# Design review: a minibinder against a SurA N-terminal domain-containing protein

The starting design was a three-helix minibinder of 64 residues, which laid its first two helices against a largely helical surface on the SurA N-terminal domain-containing protein of a Deltaproteobacteria bacterium.

Target sequence: MRHVILATMLATGTAHAAPVGAVVEIDRSIAHVGDAVIWESDVASRVKAGADRAAVIENLIDDELVLAEGTKAGISIDKSEVLAALDEIKKQNNLDDAGLDKALADNGYTRARYLVDLDRQLHLLRTKNQLVALKVMIEDAAVDAEIKVRKLPATDENKQTVKTELRRAAMEKLQVEWLKNLRKRAYITRRP

Starting design: SIKDSMFLAIWKREIEKAVKKGNKEEVKLLFELFKDYLKLNNLPPDFKEKFEKIIKKFKKKLKK

In silico complex, binder last:
Amino acid sequence: MRHVILATMLATGTAHAAPVGAVVEIDRSIAHVGDAVIWESDVASRVKAGADRAAVIENLIDDELVLAEGTKAGISIDKSEVLAALDEIKKQNNLDDAGLDKALADNGYTRARYLVDLDRQLHLLRTKNQLVALKVMIEDAAVDAEIKVRKLPATDENKQTVKTELRRAAMEKLQVEWLKNLRKRAYITRRP
Amino acid sequence: SIKDSMFLAIWKREIEKAVKKGNKEEVKLLFELFKDYLKLNNLPPDFKEKFEKIIKKFKKKLKK
Repeated sequence: MRHVILATMLATGTAHAAPVGAVVEIDRSIAHVGDAVIWESDVASRVKAGADRAAVIENLIDDELVLAEGTKAGISIDKSEVLAALDEIKKQNNLDDAGLDKALADNGYTRARYLVDLDRQLHLLRTKNQLVALKVMIEDAAVDAEIKVRKLPATDENKQTVKTELRRAAMEKLQVEWLKNLRKRAYITRRP
Repeated sequence: SIKDSMFLAIWKREIEKAVKKGNKEEVKLLFELFKDYLKLNNLPPDFKEKFEKIIKKFKKKLKK
């Protein structure tokens, strides 16, 4: 016959009077990215794994920006692709479905939650690949100019090494610029 | 771990798609994108070893 309402009110954990730190059992919004919410539980799980809290929050914001931009650009993940990735995971671990479900349960997953996370990660990867990575172009002239600056012999080996390094530098720069523009355009609020 | 297997699976499959298309530049860009991903995530050493085997396999296909 006991009603939880009185116990919750006396615990001061509910929405009105509790300081933010006192609401440990009730999940708390840490940031909003458009309609998406980043929860304390999302942040805390990653901090427990050893990551810096401020960095975790900013990375989660970036993930939401990427997901939203991918959706806006028409990037979607077919269910068949998620299931094919799951089949690959089963092969990598020599698991049948029962073995997979046991391994997931041992790690705090249901199959449904794991598939949601798999879909999310695939969506992030595809979005970054299609909207950022595929736009990187390294011209032969840029490679030749860098060869001259470094005073290297213009061998095919040196050209490939320099091109790989220029590709990496361009990738890093383009990702930073792309995310910066997404942040400028987005509605973001933070309550760390 | 089962979480590491998730990342191996999604990256392997995206690289395989690029290889099947014959798009050598896309494969090289996926390698660079993955390196940035590794910098942002504290992944265990055995994940890096397994992924390096995947990269080596696809680099051989690219030379053909």

On binder helix 1, I2, M6, A9, I10 and W11 followed a mostly hydrophobic track that included target I89, L104, Y114, L118, L122 and L125. Alongside them, binder K12, E14 and K17 formed salt bridges with target E88, R126 and E81, respectively. On helix 2, L29 and L33 met target M171, while several charged side chains faced target R167 and R168.

All structures and shifts in binding were computed, and none was checked by experiment. Each trial added several mutations at once to the best design so far, called the parent. Mutations always refer to the binder.

## 1. E26V/L30I/L33F/Y37R

E26V/L30I/L33F/Y37R ranked far worse than the starting design. Binder V26 still reached target L134 but could not make the glutamate's hydrogen bond to target N129, which binder I30 now only grazed. Binder L33 had rested against target K128, N129 and M171, whereas the phenylalanine found no stable partner. Position 37 had none before or after. The loosening around target N129 probably contributed to the decline.

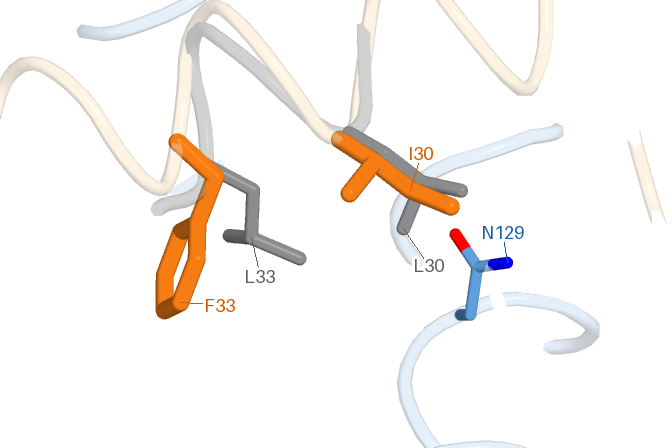
L33F and L30I near target N129, with the parent overlaid on the new pose, old side chains in gray, new ones in orange and the target residue in blue. The close-ups each come from a single predicted structure, whose polar contacts are dashed; the text follows the consensus of the predictions, so the two can differ.

## 2. I2L/E26H/D36S/K39E

Computed binding went down with I2L/E26H/D36S/K39E. Binder L2 preserved the isoleucine's contacts, and E39 traded a salt bridge with target E172 for one with target R168. However, E26H and D36S removed hydrogen bonds to target N129 and Q175, respectively. Those losses may have outweighed the improved charge matching.

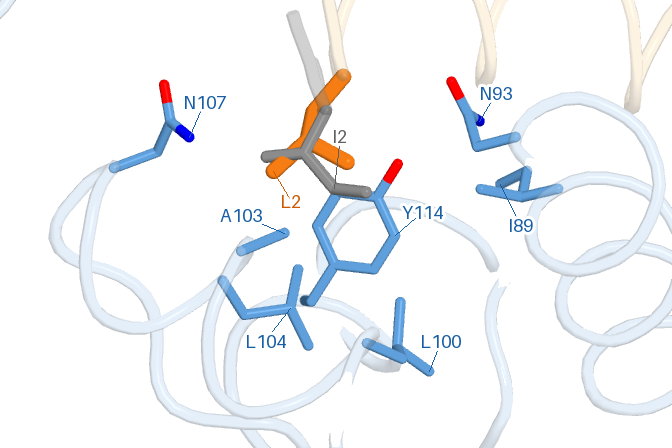
I2L among target residues including L104, N107 and Y114.

## 3. S5T/M6F/R13E/K17Y

S5T/M6F/R13E/K17Y was predicted to bind more tightly and became the parent, carrying all four mutations forward. Binder T5 kept the hydrogen bond to target N93 and shifted its packing from target I89 to Q92. Binder F6 placed an aromatic ring where methionine had met target Y114, D117, L118 and Q121.

Binder E13 added contact with target L122, despite lying near the like-charged target E81. K17Y gave up a salt bridge to that glutamate but replaced a repulsion from target R126 with packing against it. Less positive charge near this arginine may have helped, although no mutation could be credited individually.

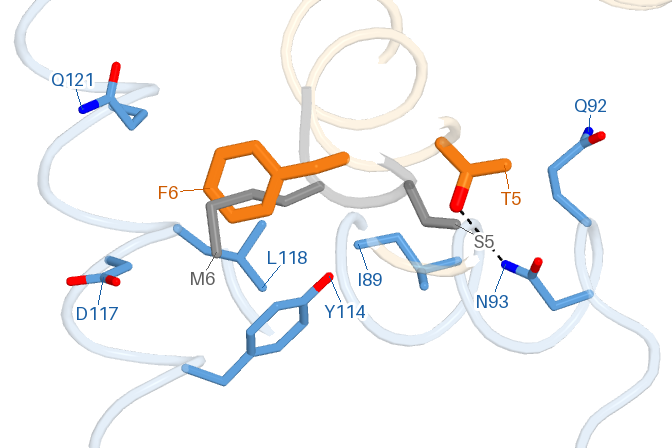
M6F and S5T with target I89, Q92, N93, Y114, D117, L118 and Q121.

## 4. W11L/L29V/E32Q

W11L/L29V/E32Q ranked worse than the new parent. Binder W11 had lain against target L125, which the smaller leucine scarcely reached. Binder position 29 moved from target L134 to R167 and M171, and binder Q32 picked up target T164. Reduced cover of the two target leucines was a plausible cost.

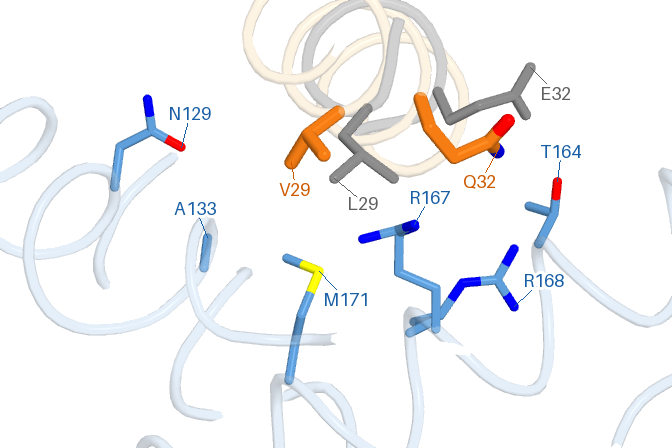
L29V and E32Q near target T164, R167 and M171, with the parent overlaid on the new pose.

## 5. F7H/E14W/Y17F/L33I

With F7H/E14W/Y17F/L33I, computed binding fell sharply. Binder E14 had made a salt bridge to target R126 and a hydrogen bond to target N129, and tryptophan offered only packing in their place. Binder F17 stayed against target R126, but binder H7 lost target Q121 and binder I33 hardly met target M171. Removing the carboxylate seemed the likeliest cause, though it was not tested alone.

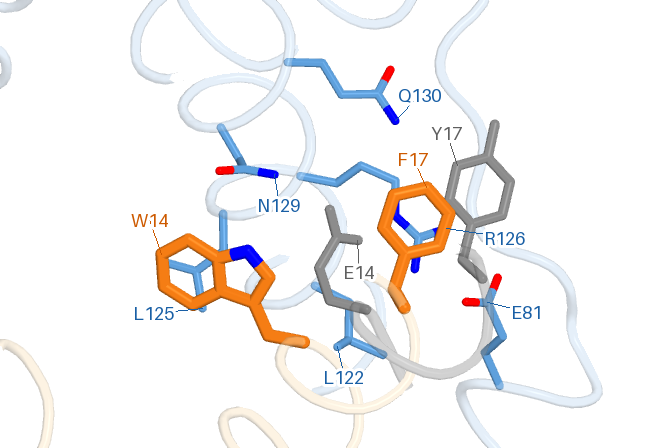
E14W and Y17F beside target L125, R126 and N129.

## 6. F6A/I10K/E13R/K50H

F6A/I10K/E13R/K50H was predicted to bind far more weakly. The binder adopted a different pose, in which A6, R13 and H50 had no lasting contacts. Binder I10 had nestled among target L118, Q121, L122 and L125, whereas the lysine lay against target M137. The cost of burying a charge among leucines could explain the move, perhaps compounded by the loss of binder K50's hydrogen bonds to target Q92.

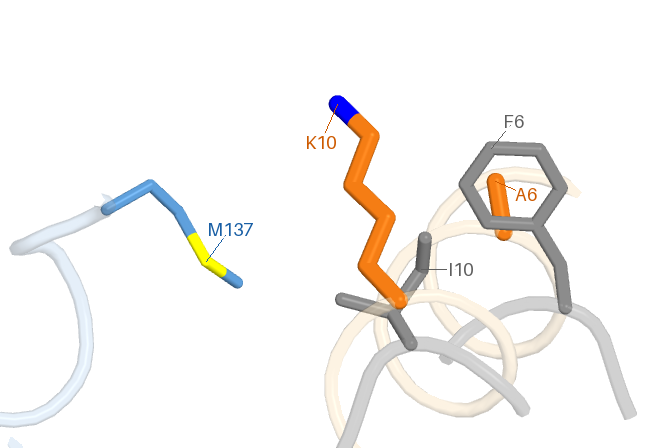
I10K and F6A with target M137, with the parent overlaid on the new pose.

## 7. F6A/F7V/L33E

F6A/F7V/L33E left computed binding essentially unchanged, and the parent was retained. Binder A6 touched target I89 instead of the patch around target Y114 and L118, and binder V7 let go of target Q121. Binder E33 kept contact with target M171 and added a salt bridge to target R167. Either the two rings contributed little, or the new charge pair offset their removal. F6A alone was therefore an unlikely explanation for trial 6.

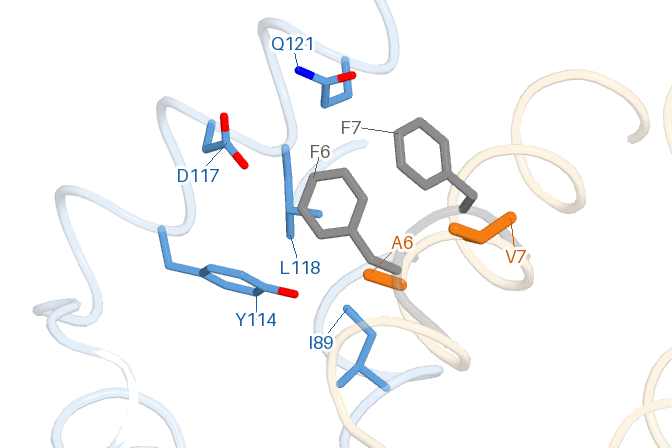
F6A and F7V with target I89, Y114, D117, L118 and Q121.

## 8. S1Q/F6E/Y17E/E32T

The S1Q/F6E/Y17E/E32T variant ranked far worse. It could not be placed reliably on the target, so its contacts were unknown. In the parent, binder F6 lay against target D117 and L118, where a glutamate would face both a like charge and a hydrophobic surface. That mismatch was one possibility, and losing binder Y17's packing against target R126 was another.

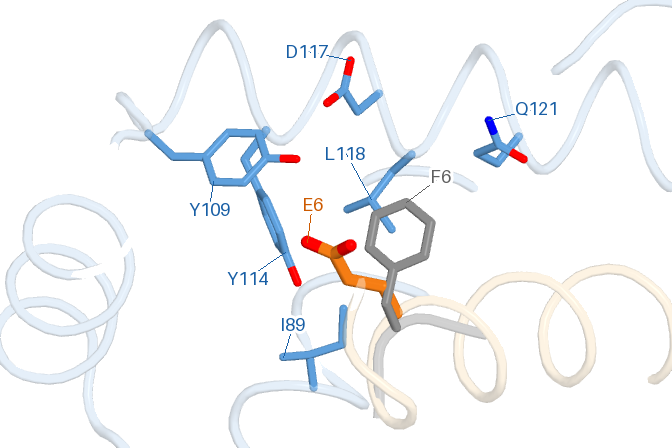
F6E near target Y114, D117, L118 and Q121, with the variant overlaid on the parent's pose.

## 9. I2G/W11Y/K12Q

I2G/W11Y/K12Q brought a large drop in computed binding. Binder I2 had fitted against target I89, A103 and L104, while glycine left that site and merely brushed target I5. Nearby, binder S1 and T5 lost their hydrogen bonds to target N93, suggesting that the tip of helix 1 had loosened. Binder Y11 still met target L125, and binder Q12 touched target E88 without the former salt bridge.

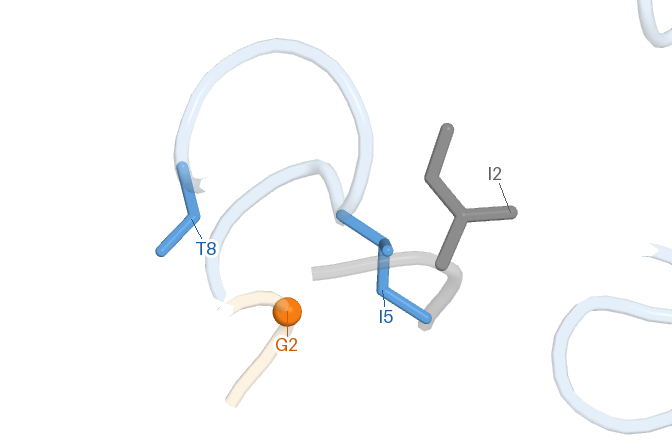
I2G with target I5 and T8, with the parent overlaid on the new pose.

## 10. E13D/E14Q/L40I/K50M

Weaker binding was predicted for E13D/E14Q/L40I/K50M. The salt bridge to target R126 passed from binder position 14 to D13, which no longer reached target A84 and A85. Binder Q14 hydrogen-bonded to the arginine but lost target L125 and N129. Binder M50 touched target Q92 without the lysine's hydrogen bonds, and binder position 40 stayed off the interface. Relocating the salt bridge apparently did not make up for these losses.

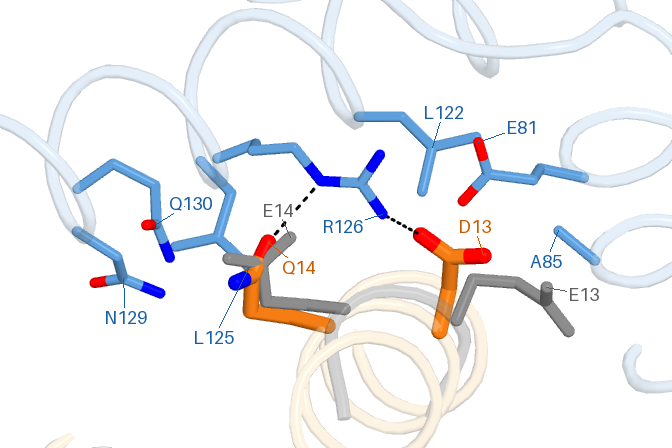
E13D and E14Q with target E81, L122, L125, R126 and N129.

## 11. K3E/K21P/E32K/L33I

K3E/K21P/E32K/L33I ranked below the parent. Binder position 3 drew back from target N107 and position 21 lost a marginal contact with target Q130, while binder I33 kept target M171 and gained A133. These small shifts did not explain the result. Proline may have strained helix 1, or binder K32 may have been poorly suited to the nearby target R167.

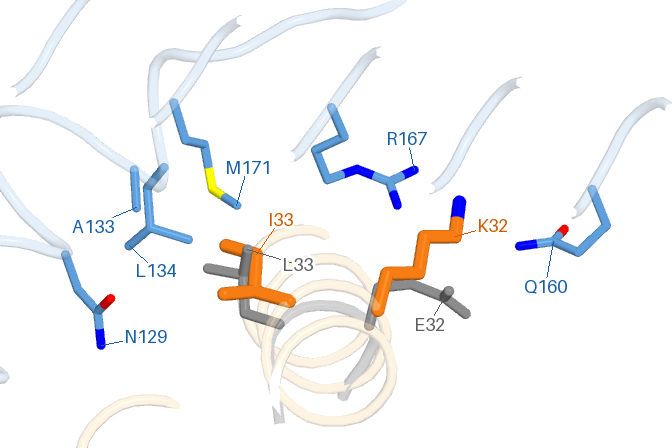
L33I and E32K near target A133, Q160, R167 and M171.

## 12. A9K/L29M/E32A

Computed binding went down steeply with A9K/L29M/E32A, and no dependable pose emerged. In the parent, binder A9 sat against target A85, E88 and I89, binder L29 met target L134, and binder E32 only skimmed target R167. A long, charged lysine may not have fitted the alanine's space, but this was an inference from the parent alone.

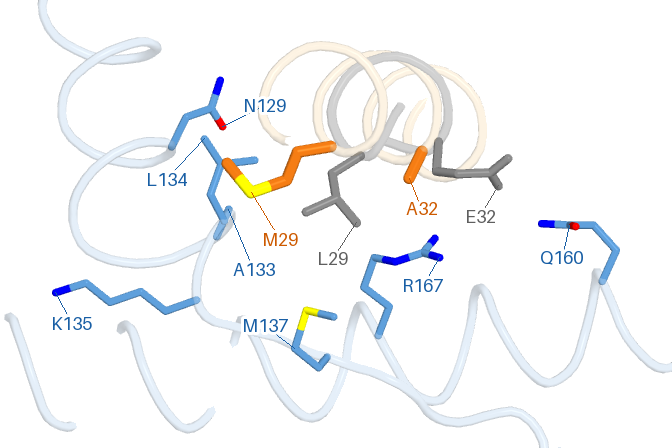
L29M and E32A near target L134, Q160 and R167, with the variant overlaid on the parent's pose.

## 13. I10L/K28F/K39L

I10L/K28F/K39L ranked better, and all three mutations passed into the new parent. Binder L10 kept target Q121 and L122 but gave up target L118 and L125. Binder F28, like the lysine before it, had no stable partner, and L39 just reached target T164. These contacts did little to explain the gain. It may have come from a subtle reseating, since binder W11 gained target N129, binder E14 gained target L122, and binder E32 formed a hydrogen bond to target Q160.

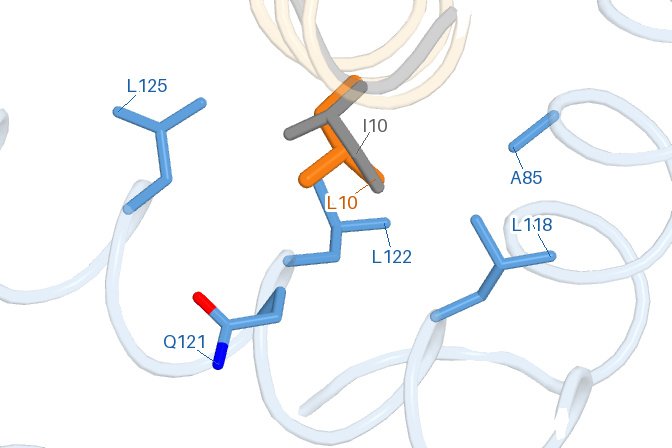
I10L among target A85, L118, Q121, L122 and L125.

## 14. I2A/K12D/K35S/I54M

Against this parent, I2A/K12D/K35S/I54M was predicted to bind more weakly. Binder A2 left target I89, A103 and L104 for target V4, echoing the glycine in trial 9. K12D turned the salt bridge with target E88 into a repulsion, K35S removed a hydrogen bond to target Q160, and I54M shed only faint contacts. Any of the first three could have contributed.

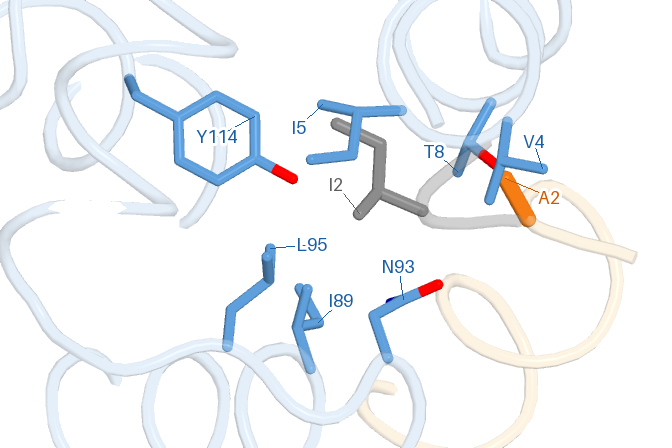
I2A with target residues including V4, I89 and N93.

## 15. K3E/A9V/F51W

K3E/A9V/F51W lowered computed binding. Binder V9 kept the alanine's partners, E3 only grazed target N107, and position 51 remained away from the target. Elsewhere, binder I2 slipped from target A103 and L104 toward L95, and binder L8 lost target Q92. Valine, bulkier than alanine and less suited to a helix, may have displaced helix 1, though W51 could also have disturbed the binder's own fold.

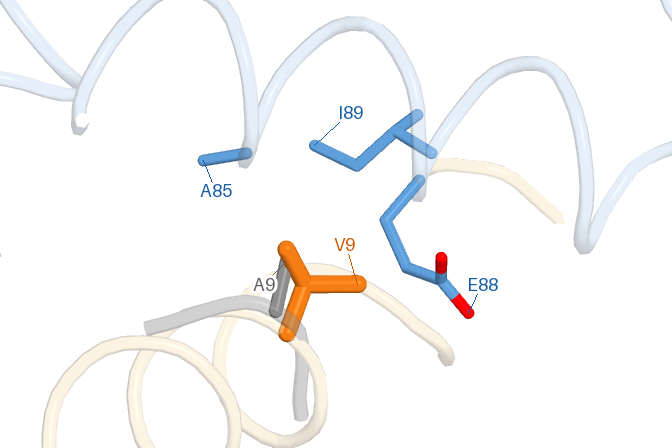
A9V against target A85, E88 and I89.

## 16. I2L/A9V/W11Y

I2L/A9V/W11Y ranked far below the parent. Binder L2 held target A103 and L104 but lost target I89 and the backbone hydrogen bond to target N93. Binder V9 again kept its neighbours, while Y11 retained target L125 and lost N129. The contact changes were modest for so large a drop. Each mutation had appeared in an earlier, lower-ranked variant, but none had been isolated.

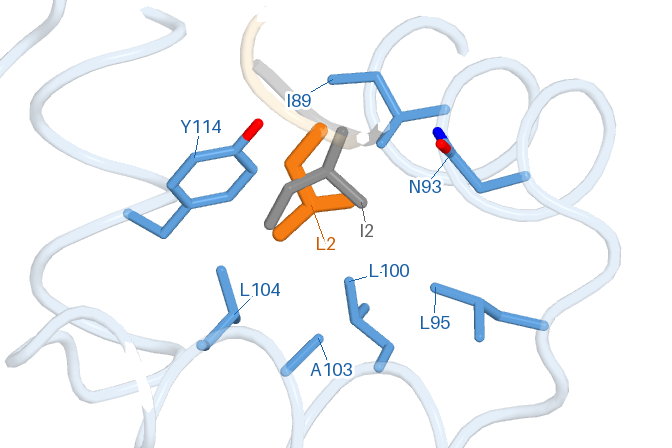
I2L among target residues including I89, N93, A103 and L104.

## The best design and what the target favors

The best design came from trial 13. It carried S5T/M6F/I10L/R13E/K17Y/K28F/K39L, ranked far better than the start and had a confidently predicted interface.

Final design: SIKDTFFLALWKEEIEYAVKKGNKEEVFLLFELFKDYLLLNNLPPDFKEKFEKIIKKFKKKLKK

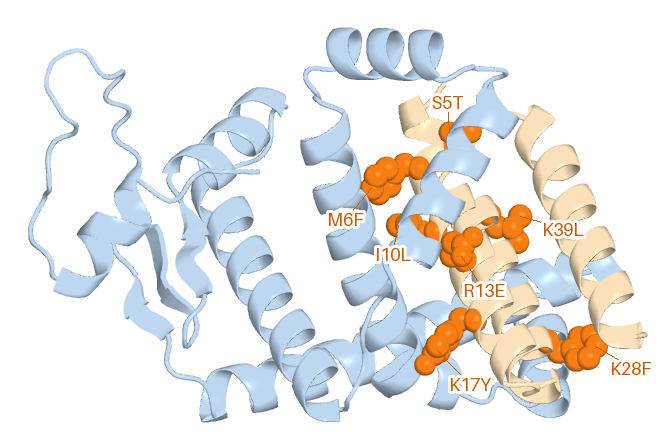
The final complex, with the target in pale blue, the binder in pale orange and side chains that differ from the start as orange spheres.

The predictions favored a binder anchored by helix 1, with isoleucine at position 2 against target I89, A103 and L104, a small alanine at 9, an aliphatic side chain at 10 and tryptophan at 11 over target L125. Binder position 6 accommodated methionine, phenylalanine or, in one combination, alanine. Around this core, the preferred pairings were binder K12 with target E88, binder E14 and Y17 with target R126, and binder T5 with target N93.

On helix 2, the preferred design set binder L29 and L33 against target L134 and M171, and the acidic binder E32 and D36 against target R167. Binder E26, K35 and, from helix 3, K50 added hydrogen bonds to target Q130, Q160 and Q92, respectively.

Because mutations came in groups, these preferences remained inferences. The predictions argued against shrinking binder position 2 or 11, enlarging 9, placing glutamate at 6 or lysine at 10, and giving up the salt bridges at 12 and 14.